Reading an antibody interface on a KTSC domain

The surface this antibody covers on a KTSC domain-containing protein from Pseudomonadota has two parts: a glycine-rich loop near the N-terminus, and a neighbouring patch of helices joined by a tyrosine-bearing loop.

Target sequence: MPVYLNLNGGSGISSYETGPDFINVTFAEGIFRTYSYTHARPGATHVEAMKRLAIQGYGLNAYINSNPAVKHGYASRA

Starting antibody Fv: VH: QVQLVQSGAEVKKPGESVKVSCKASGYTFNKYPIHWVRQAPGQGLEWMGWIRALRDTTQYNEKFKGRVTITADKSTSTAYMELSSLRSEDTAVYYCARLGDKGGYWGQGTTVTVSS VL: DIQMTQSPSSLSASVGDRVTITCKASQNILNFLAWYQQKPGKAPKLLISSASSLQSGVPSRFSGSGSGTDFTLTISSLQPEDFATYFCQQNLNLHYTFGQGTKVEIK

Predicted complex (target, then binder):
Amino acid sequence: MPVYLNLNGGSGISSYETGPDFINVTFAEGIFRTYSYTHARPGATHVEAMKRLAIQGYGLNAYINSNPAVKHGYASRA
Amino acid sequence: QVQLVQSGAEVKKPGESVKVSCKASGYTFNKYPIHWVRQAPGQGLEWMGWIRALRDTTQYNEKFKGRVTITADKSTSTAYMELSSLRSEDTAVYYCARLGDKGGYWGQGTTVTVSS
Amino acid sequence: DIQMTQSPSSLSASVGDRVTITCKASQNILNFLAWYQQKPGKAPKLLISSASSLQSGVPSRFSGSGSGTDFTLTISSLQPEDFATYFCQQNLNLHYTFGQGTKVEIK
Repeated sequence: MPVYLNLNGGSGISSYETGPDFINVTFAEGIFRTYSYTHARPGATHVEAMKRLAIQGYGLNAYINSNPAVKHGYASRA
Repeated sequence: QVQLVQSGAEVKKPGESVKVSCKASGYTFNKYPIHWVRQAPGQGLEWMGWIRALRDTTQYNEKFKGRVTITADKSTSTAYMELSSLRSEDTAVYYCARLGDKGGYWGQGTTVTVSS
Repeated sequence: DIQMTQSPSSLSASVGDRVTITCKASQNILNFLAWYQQKPGKAPKLLISSASSLQSGVPSRFSGSGSGTDFTLTISSLQPEDFATYFCQQNLNLHYTFGQGTKVEIK
């Protein structure tokens, strides 16, 4: 499970996992730790942008929080 | 509250070096990068580089690579920017800043004047 | 490097006017755009982050829109204290770049 580098600091994201049509994002804190985002929900455009941001190590949490369709549109959480 | 306080104005001659300090308070210093940005008279903002003090990780604008050194002292929560081999076009106000989505905090600026 | 181009370079407007400033990125920066206000002799002040998120304490007459490459800052009803220079800034990567600025002058 790749560690999120958090190069800009301050992010609560600890790790992520990607597949062809999804990204799972794991947060360090909270009742729910892992959120799943798929091409079905919130959609391929968001998921592919999130993969790019996850790999570069910054901006992922800002993207989630600044896009309501992403913030509230995860496919599942655990 | 987050504050960035810079050292005072400097007057230099070409070929000299300048070292500007930026003391941070009101947040965990190591957690966020400190950026250095300059502004020549009547000009826009020019990014110089950043440091994150946690591991002394730096990145520089290639324009200044070889002339700029950015450092940090974790014990005093202070970042430093040193620019060497000064030229008249280096005359500017130099800012330290905490930028990005959790940012928007700037030092008051340090005027560096390079004149013969 | 991601180039940021603002237009116009300057404008004159009256109190109460609607003012629009545009910013164009040389490549897709998603919504990673900030708007700053700078008054003479002062450091820039962050107005808007993530293209449209208004910072705390910033008047609601300021708004931002856009994504991808084309972004807009709007002042819905210009006030005397809005006389300043405005900069856009991309923060998609940590090698930040700024637009050249737009000077807003009150007639």

Numbering is sequential along each chain, with no antibody scheme applied. All structures and outcomes here are computed, and none comes from an experiment.

At the start, heavy-chain Y32, P33 and R52 cover the target's N6 to G10, and heavy-chain D101 rests on target A62. Light-chain L30 and F32 lie against target L53 and Y63, while light-chain L94 reaches target L7 and Y58. Each mutant is made from, and compared with, the best design so far.

How does light-chain N31A/F32Y change affinity for the target?

Prediction: It probably lowers it. In CDR-L1, N31 hydrogen-bonds to target S66, and F32 lies against target L53, G59 and Y63. Alanine cannot make that bond, and tyrosine brings a hydroxyl to a largely nonpolar patch. Either could hurt, but the mutant cannot be docked reliably enough to tell.

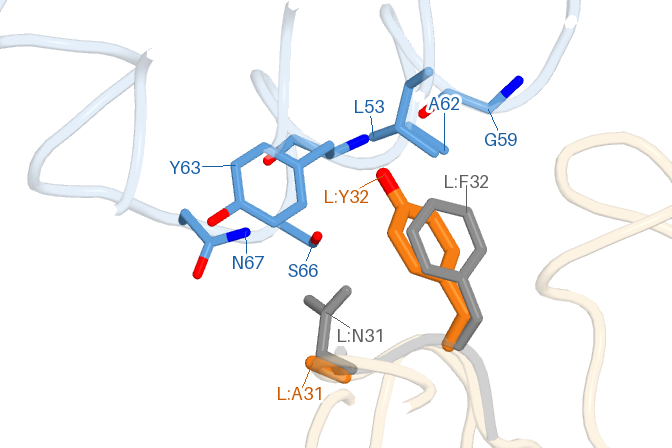
Light-chain N31A/F32Y overlaid near target L53, Y63 and S66, with old side chains gray, new ones orange and target residues blue. The close-ups each come from a single predicted structure, whose polar contacts are dashed; only those that persist from model to model count as bonds in the text.

Would you keep or drop heavy-chain P33M/R52H with light-chain Y96F?

Prediction: Keep it; modelled binding improves greatly, making this the best design so far. Heavy-chain P33 rested on target N8, whereas M33 reaches target L7 and Y58 and forms a backbone hydrogen bond with L7, plausibly using the amide hydrogen that proline lacks. Heavy-chain H52 bonds to the backbone of target L7, where arginine bonded to N6. Light-chain 96 moves from grazing target N8 to leaning on Y58. Heavy-chain K31 and Y32 also gain bonds to the backbone of target G9 and G10. All three replacements carry forward, their separate contributions unknown.

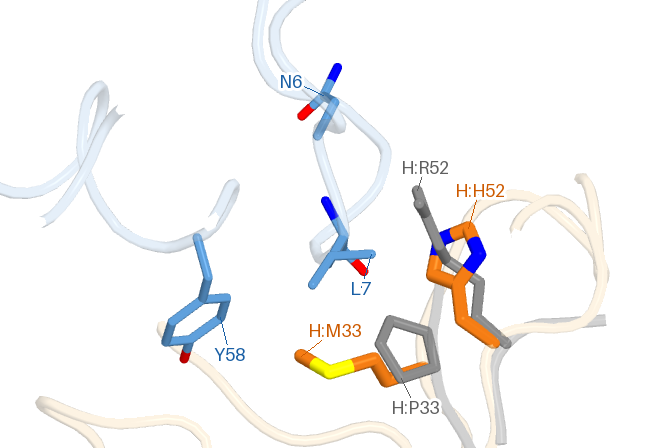
Heavy-chain P33M/R52H overlaid near target N6, L7 and Y58.

Should I worry that heavy-chain Y32L with light-chain F96L might harm binding?

Prediction: Yes, binding is expected to worsen. Heavy-chain Y32 covers target N8 and G9 and bonds to the G10 backbone, while light-chain F96 meets target Y58. Neither leucine holds a lasting contact, and the antibody sits differently, suggesting that greasiness alone may not substitute for these rings.

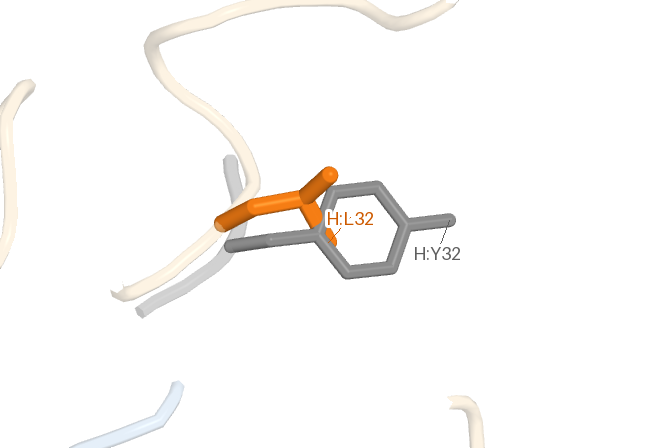
Heavy-chain Y32L in overlay, with no target residue near enough to draw.

What does heavy-chain Y32S/M33N do to affinity?

Prediction: It lowers computed affinity sharply. These CDR-H1 neighbours cover target L7 to G10 and Y58. Small polar side chains would probably leave much of that surface bare, though no trustworthy placement emerges to confirm it.

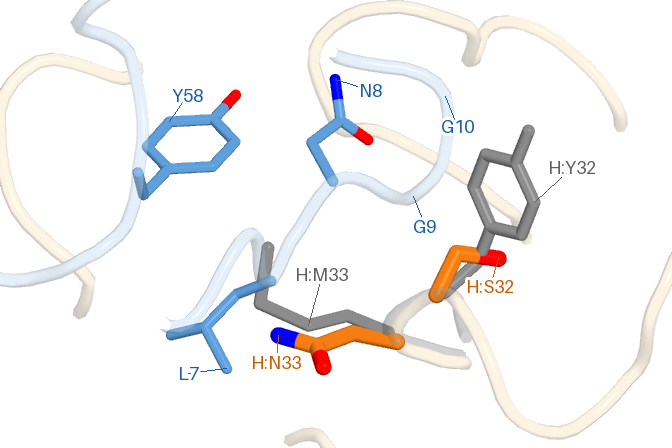
Heavy-chain Y32S/M33N overlaid near target L7 to G10 and Y58.

Does binding get better or worse with heavy-chain R55I/D101E and light-chain N31A?

Prediction: Worse, most likely. Heavy-chain R55, in CDR-H2, lies along target L5 and L7 and bonds to the L5 backbone; isoleucine keeps only the L7 contact. Heavy-chain E101 trades a hydrogen bond with target N8 for a backbone-mediated one with Y58, and light-chain A31 lets go of target S66. The lost polar contacts may outweigh the gain.

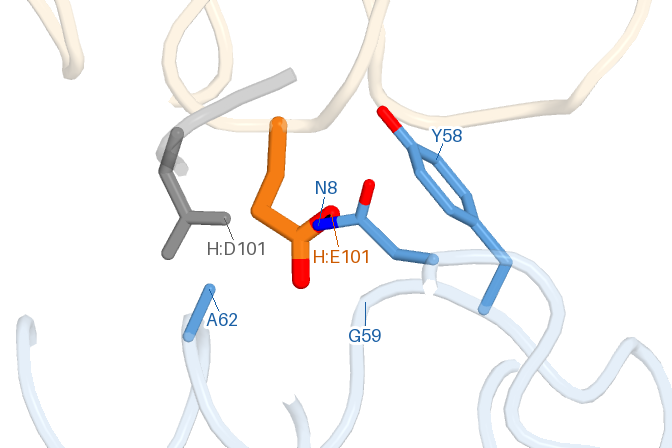
Heavy-chain D101E beside target N8, Y58 and A62.

How does heavy-chain Y32I with light-chain N93Q change affinity?

Prediction: It probably lowers it a great deal. Isoleucine offers neither tyrosine's flat face nor its hydroxyl to target N8 to G10. Light-chain N93 only brushes target Q56, making the tyrosine the likelier loss, but the modelled complex is too uncertain to assign blame.

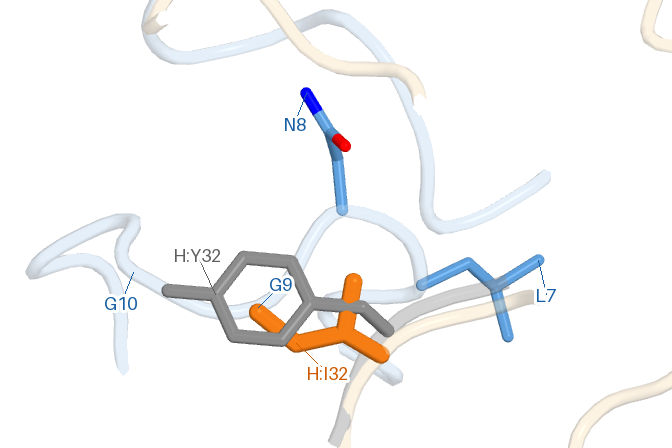
Heavy-chain Y32I overlaid near target L7 to G10.

Would you keep or drop heavy-chain R55K with light-chain L92I/F96I?

Prediction: Drop it; modelled binding suffers. Lysine preserves the charge but only skims target L5 and L7, without arginine's hydrogen bond. Light-chain I92 retains its backbone bond to target Q56, while I96 falls away from target Y58. Heavy-chain M33 also loses its bond to target L7.

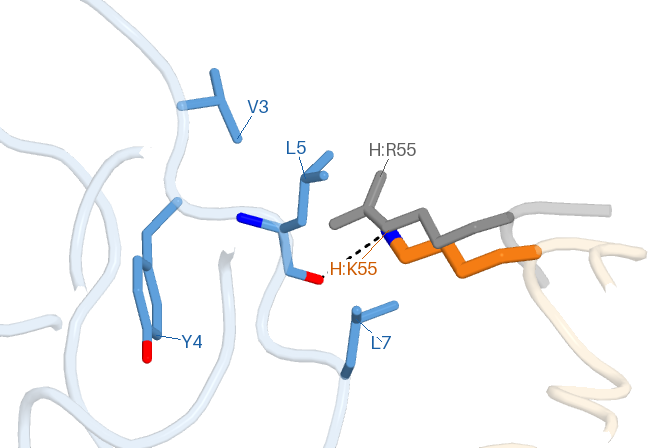
Heavy-chain R55K beside target Y4, L5 and L7.

Should I worry about heavy-chain R55S with light-chain L94Q?

Prediction: Yes, binding is expected to worsen greatly. Serine loses target L5 and scarcely reaches L7. In CDR-L3, glutamine bonds to the backbone of target Q56 but gives up leucine's packing against target L7 and Y58. Other bonds come and go, apparently without making up for the lost nonpolar cover.

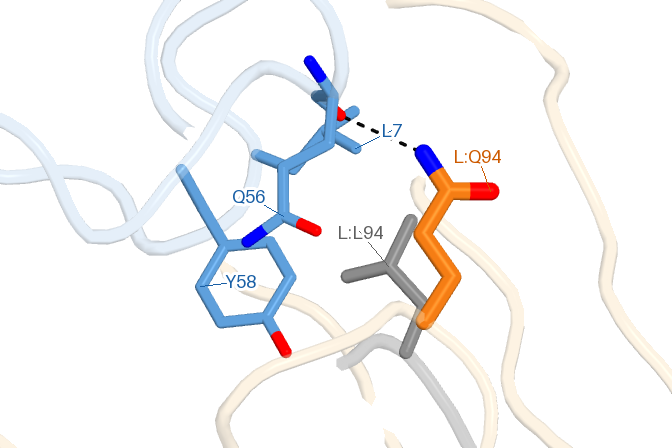
Light-chain L94Q beside target L7, Q56 and Y58.

What does light-chain F32Y/F96S do to affinity?

Prediction: It lowers computed affinity steeply, leaving no dependable binding geometry. Serine removes the ring that meets target Y58, and tyrosine again adds a hydroxyl near target L53 and Y63. Both mutants carrying F32Y fare worse, but neither isolates it.

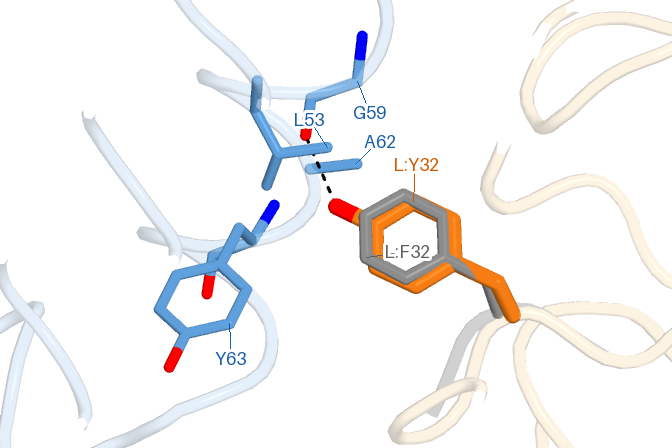
Light-chain F32Y beside target L53, G59, A62 and Y63.

Does binding get better or worse with heavy-chain Y32D and light-chain N91G/L92W?

Prediction: Worse, most likely. Aspartate bonds to the backbone of target G9 but loses the ring's packing. Glycine removes the hydrogen bond from light-chain N91 to target Y58. Tryptophan keeps the backbone bond to target Q56 and adds contact with target R52 and L53, seemingly too little to compensate.

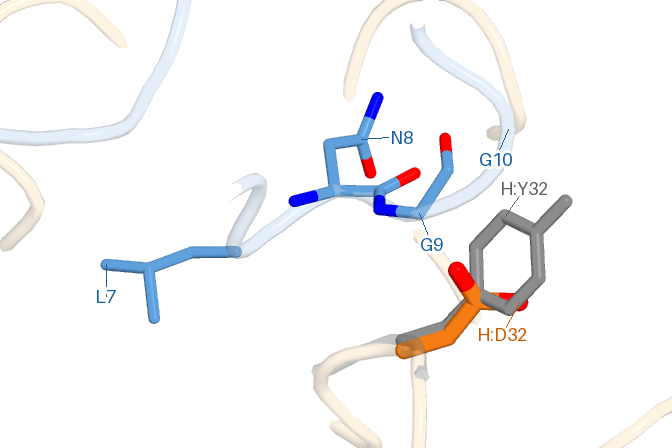
Heavy-chain Y32D beside target L7 to G10.

How does heavy-chain Y32K with light-chain N31L change affinity?

Prediction: It probably lowers it. Flexible lysine merely grazes target L7 to G10, where tyrosine lay closely. Leucine still touches target S66 but cannot hydrogen-bond with its hydroxyl. Both sites stay within reach of the target, yet lose their specific interactions.

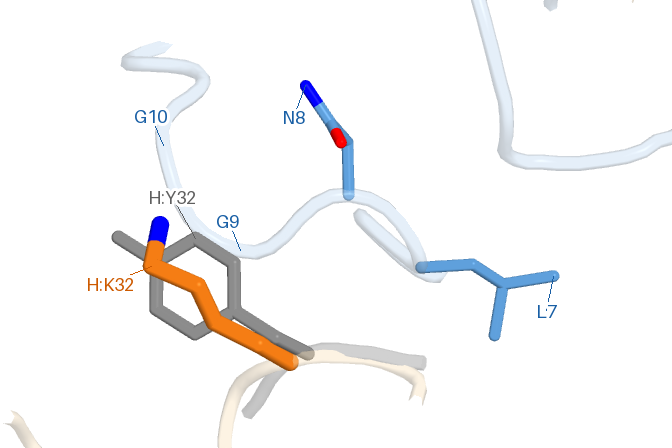
Heavy-chain Y32K beside target L7 to G10.

Would you keep or drop heavy-chain M33F with light-chain L94G?

Prediction: Drop it; modelled binding suffers badly. Both original side chains press on target L7 and Y58. Glycine could leave a gap, and rigid phenylalanine might not fit where methionine bends. With no credible docking, these remain guesses.

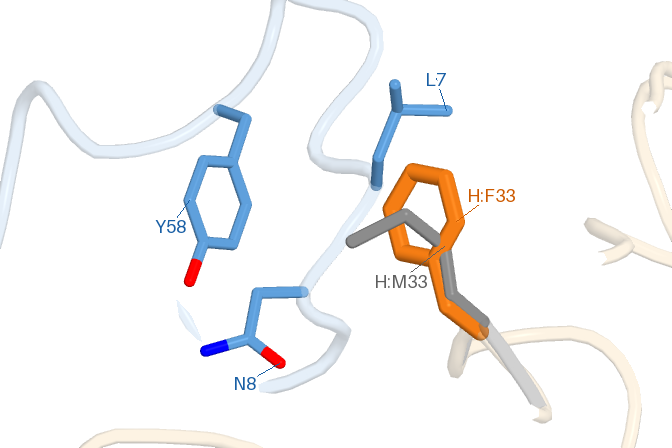
Heavy-chain M33F overlaid near target L7, N8 and Y58.

Should I worry about light-chain N31Y/S50D?

Prediction: Yes, binding is expected to weaken. Bulky tyrosine loses the bond to target S66 and only brushes target N67. In CDR-L2, aspartate gives up serine's faint contact with target S66. Across the interface, heavy-chain Y32 also loses its bond to target G10.

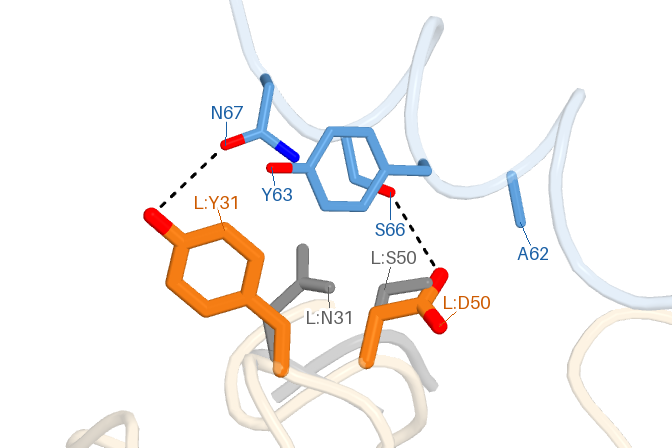
Light-chain N31Y/S50D beside target A62, Y63, S66 and N67.

What does heavy-chain D101L with light-chain L94M do to affinity?

Prediction: It lowers computed affinity. In CDR-H3, leucine broadens contact from target N8 and A62 to include Y58 and G59, and methionine preserves packing on target L7 and Y58. However, heavy-chain K31, Y32 and M33 all lose their bonds to the target's glycine-rich loop, so the local gain may unsettle CDR-H1.

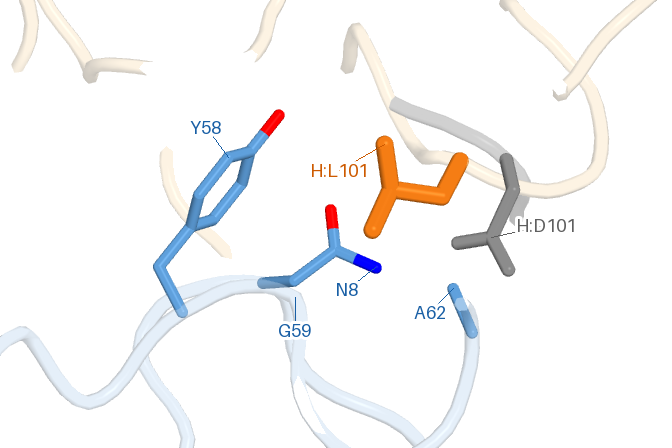
Heavy-chain D101L beside target N8, Y58, G59 and A62.

Does binding get better or worse with heavy-chain G100N and light-chain L92V?

Prediction: Much better, most likely, and both replacements carry forward into the new best design so far. Asparagine lightly touches target N8 as well as the Y58 that glycine skimmed. Valine keeps the bond to target Q56, which uses the binder's backbone. Heavy-chain K31, Y32 and H52 actually lose hydrogen bonds, so the contacts do not explain the gain.

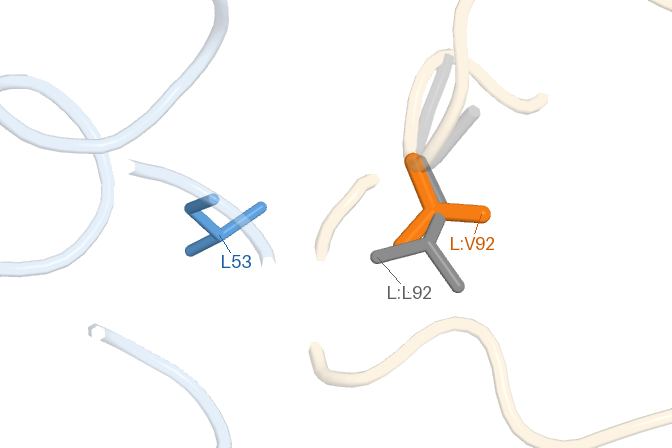
Light-chain L92V beside target L53.

How does heavy-chain R55V with light-chain L30T/N93H change affinity?

Prediction: It probably lowers it substantially. Valine's side chain cannot reproduce arginine's bond to target L5, and threonine offers less nonpolar surface than leucine to target Y63. Histidine replaces a residue that hardly meets target Q56. The mutant's placement is too doubtful to separate these effects.

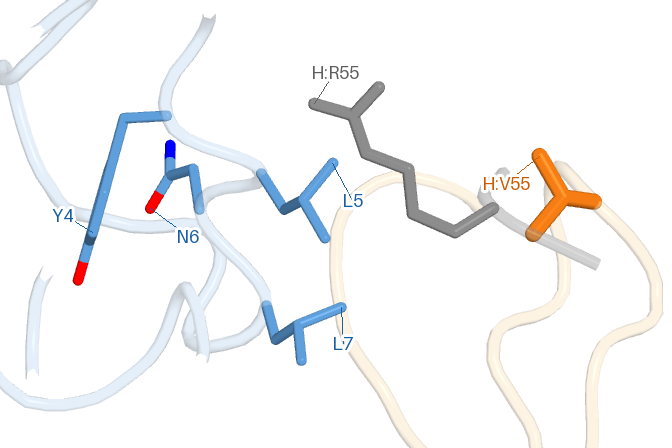
Heavy-chain R55V overlaid near target Y4 to L7.

Would you keep or drop heavy-chain N100D with light-chain F32L?

Prediction: Either would do; modelled binding barely shifts, and the best design so far stays. Aspartate settles against target N8. Leucine keeps target L53 and picks up A62 in place of G59 and Y63. Light-chain N31 bonds to the backbone of target S66 and to N67, and heavy-chain K31 regains target G9, while light-chain N91 loses its bond to target Y58. These trades may cancel.

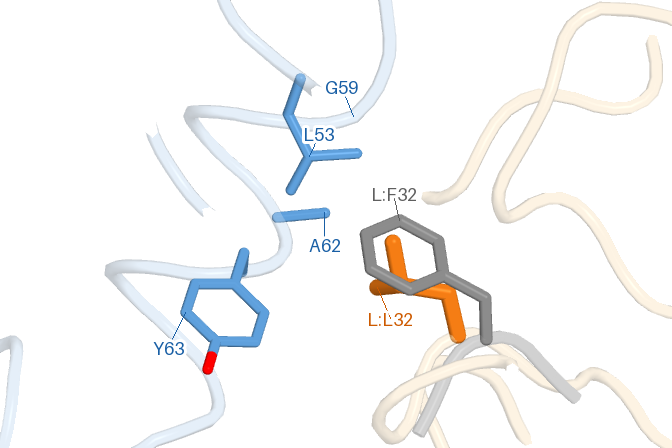
Light-chain F32L beside target L53, G59, A62 and Y63.

Should I worry about heavy-chain R55H with light-chain S50I?

Prediction: Yes, binding is expected to worsen. Histidine preserves the bond and packing at target L5 but no longer covers L7. Isoleucine only skims target A62 and S66, and heavy-chain D101 gains a bond to target N8. Arginine's reach across both target leucines may be what is missing.

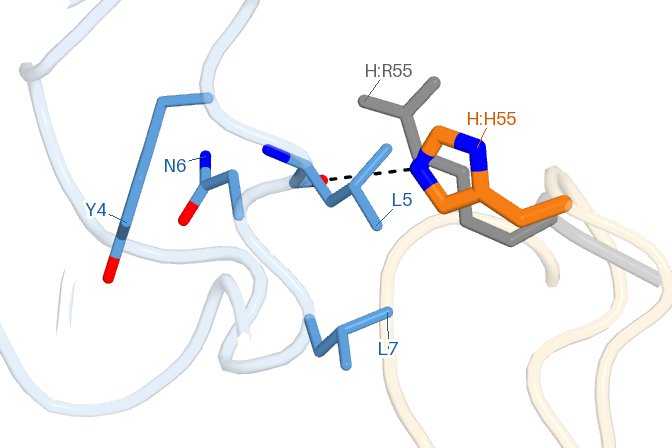
Heavy-chain R55H beside target Y4 to L7.

The best design overall carries heavy-chain P33M/R52H/G100N and light-chain L92V/Y96F. It is predicted to bind far better than the start, with moderate confidence in its modelled interface.

Final sequence: VH: QVQLVQSGAEVKKPGESVKVSCKASGYTFNKYMIHWVRQAPGQGLEWMGWIHALRDTTQYNEKFKGRVTITADKSTSTAYMELSSLRSEDTAVYYCARLNDKGGYWGQGTTVTVSS VL: DIQMTQSPSSLSASVGDRVTITCKASQNILNFLAWYQQKPGKAPKLLISSASSLQSGVPSRFSGSGSGTDFTLTISSLQPEDFATYFCQQNVNLHFTFGQGTKVEIK

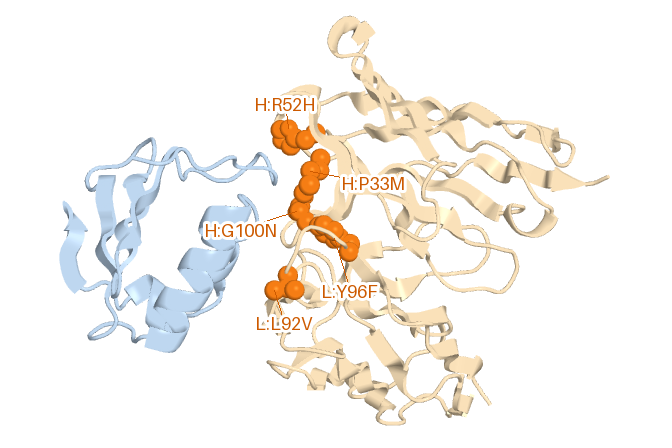
The whole final complex, target pale blue and binder pale orange, with side chains that differ from the start as orange spheres.

The predictions favor a binder that surrounds target L7 and Y58 with nonpolar side chains. Heavy-chain M33 and light-chain L94 touch both, heavy-chain W50 and H52 add cover on L7, and light-chain F96 meets Y58, to which light-chain N91 hydrogen-bonds. Along the target's N-terminal loop, they favor a flat tyrosine at heavy-chain 32 over N8 to G10, and a long arginine at heavy-chain 55 that spans L5 and L7 while bonding to the backbone.

On the helical side, they favor nonpolar side chains at light-chain 30 and 32 against target Y63 and L53, and a small hydrogen-bonding asparagine at light-chain 31 for target S66. Light-chain 92 holds target Q56 through its backbone with every side chain tried, and the best design pairs valine there with asparagine at heavy-chain 100.

Since every mutant combines replacements, the cautions rest on recurring patterns. The predictions argue against removing the rings at heavy-chain 32 and light-chain 96, replacing heavy-chain R55 or light-chain N31 or L94, adding a hydroxyl to light-chain F32, and enlarging heavy-chain D101.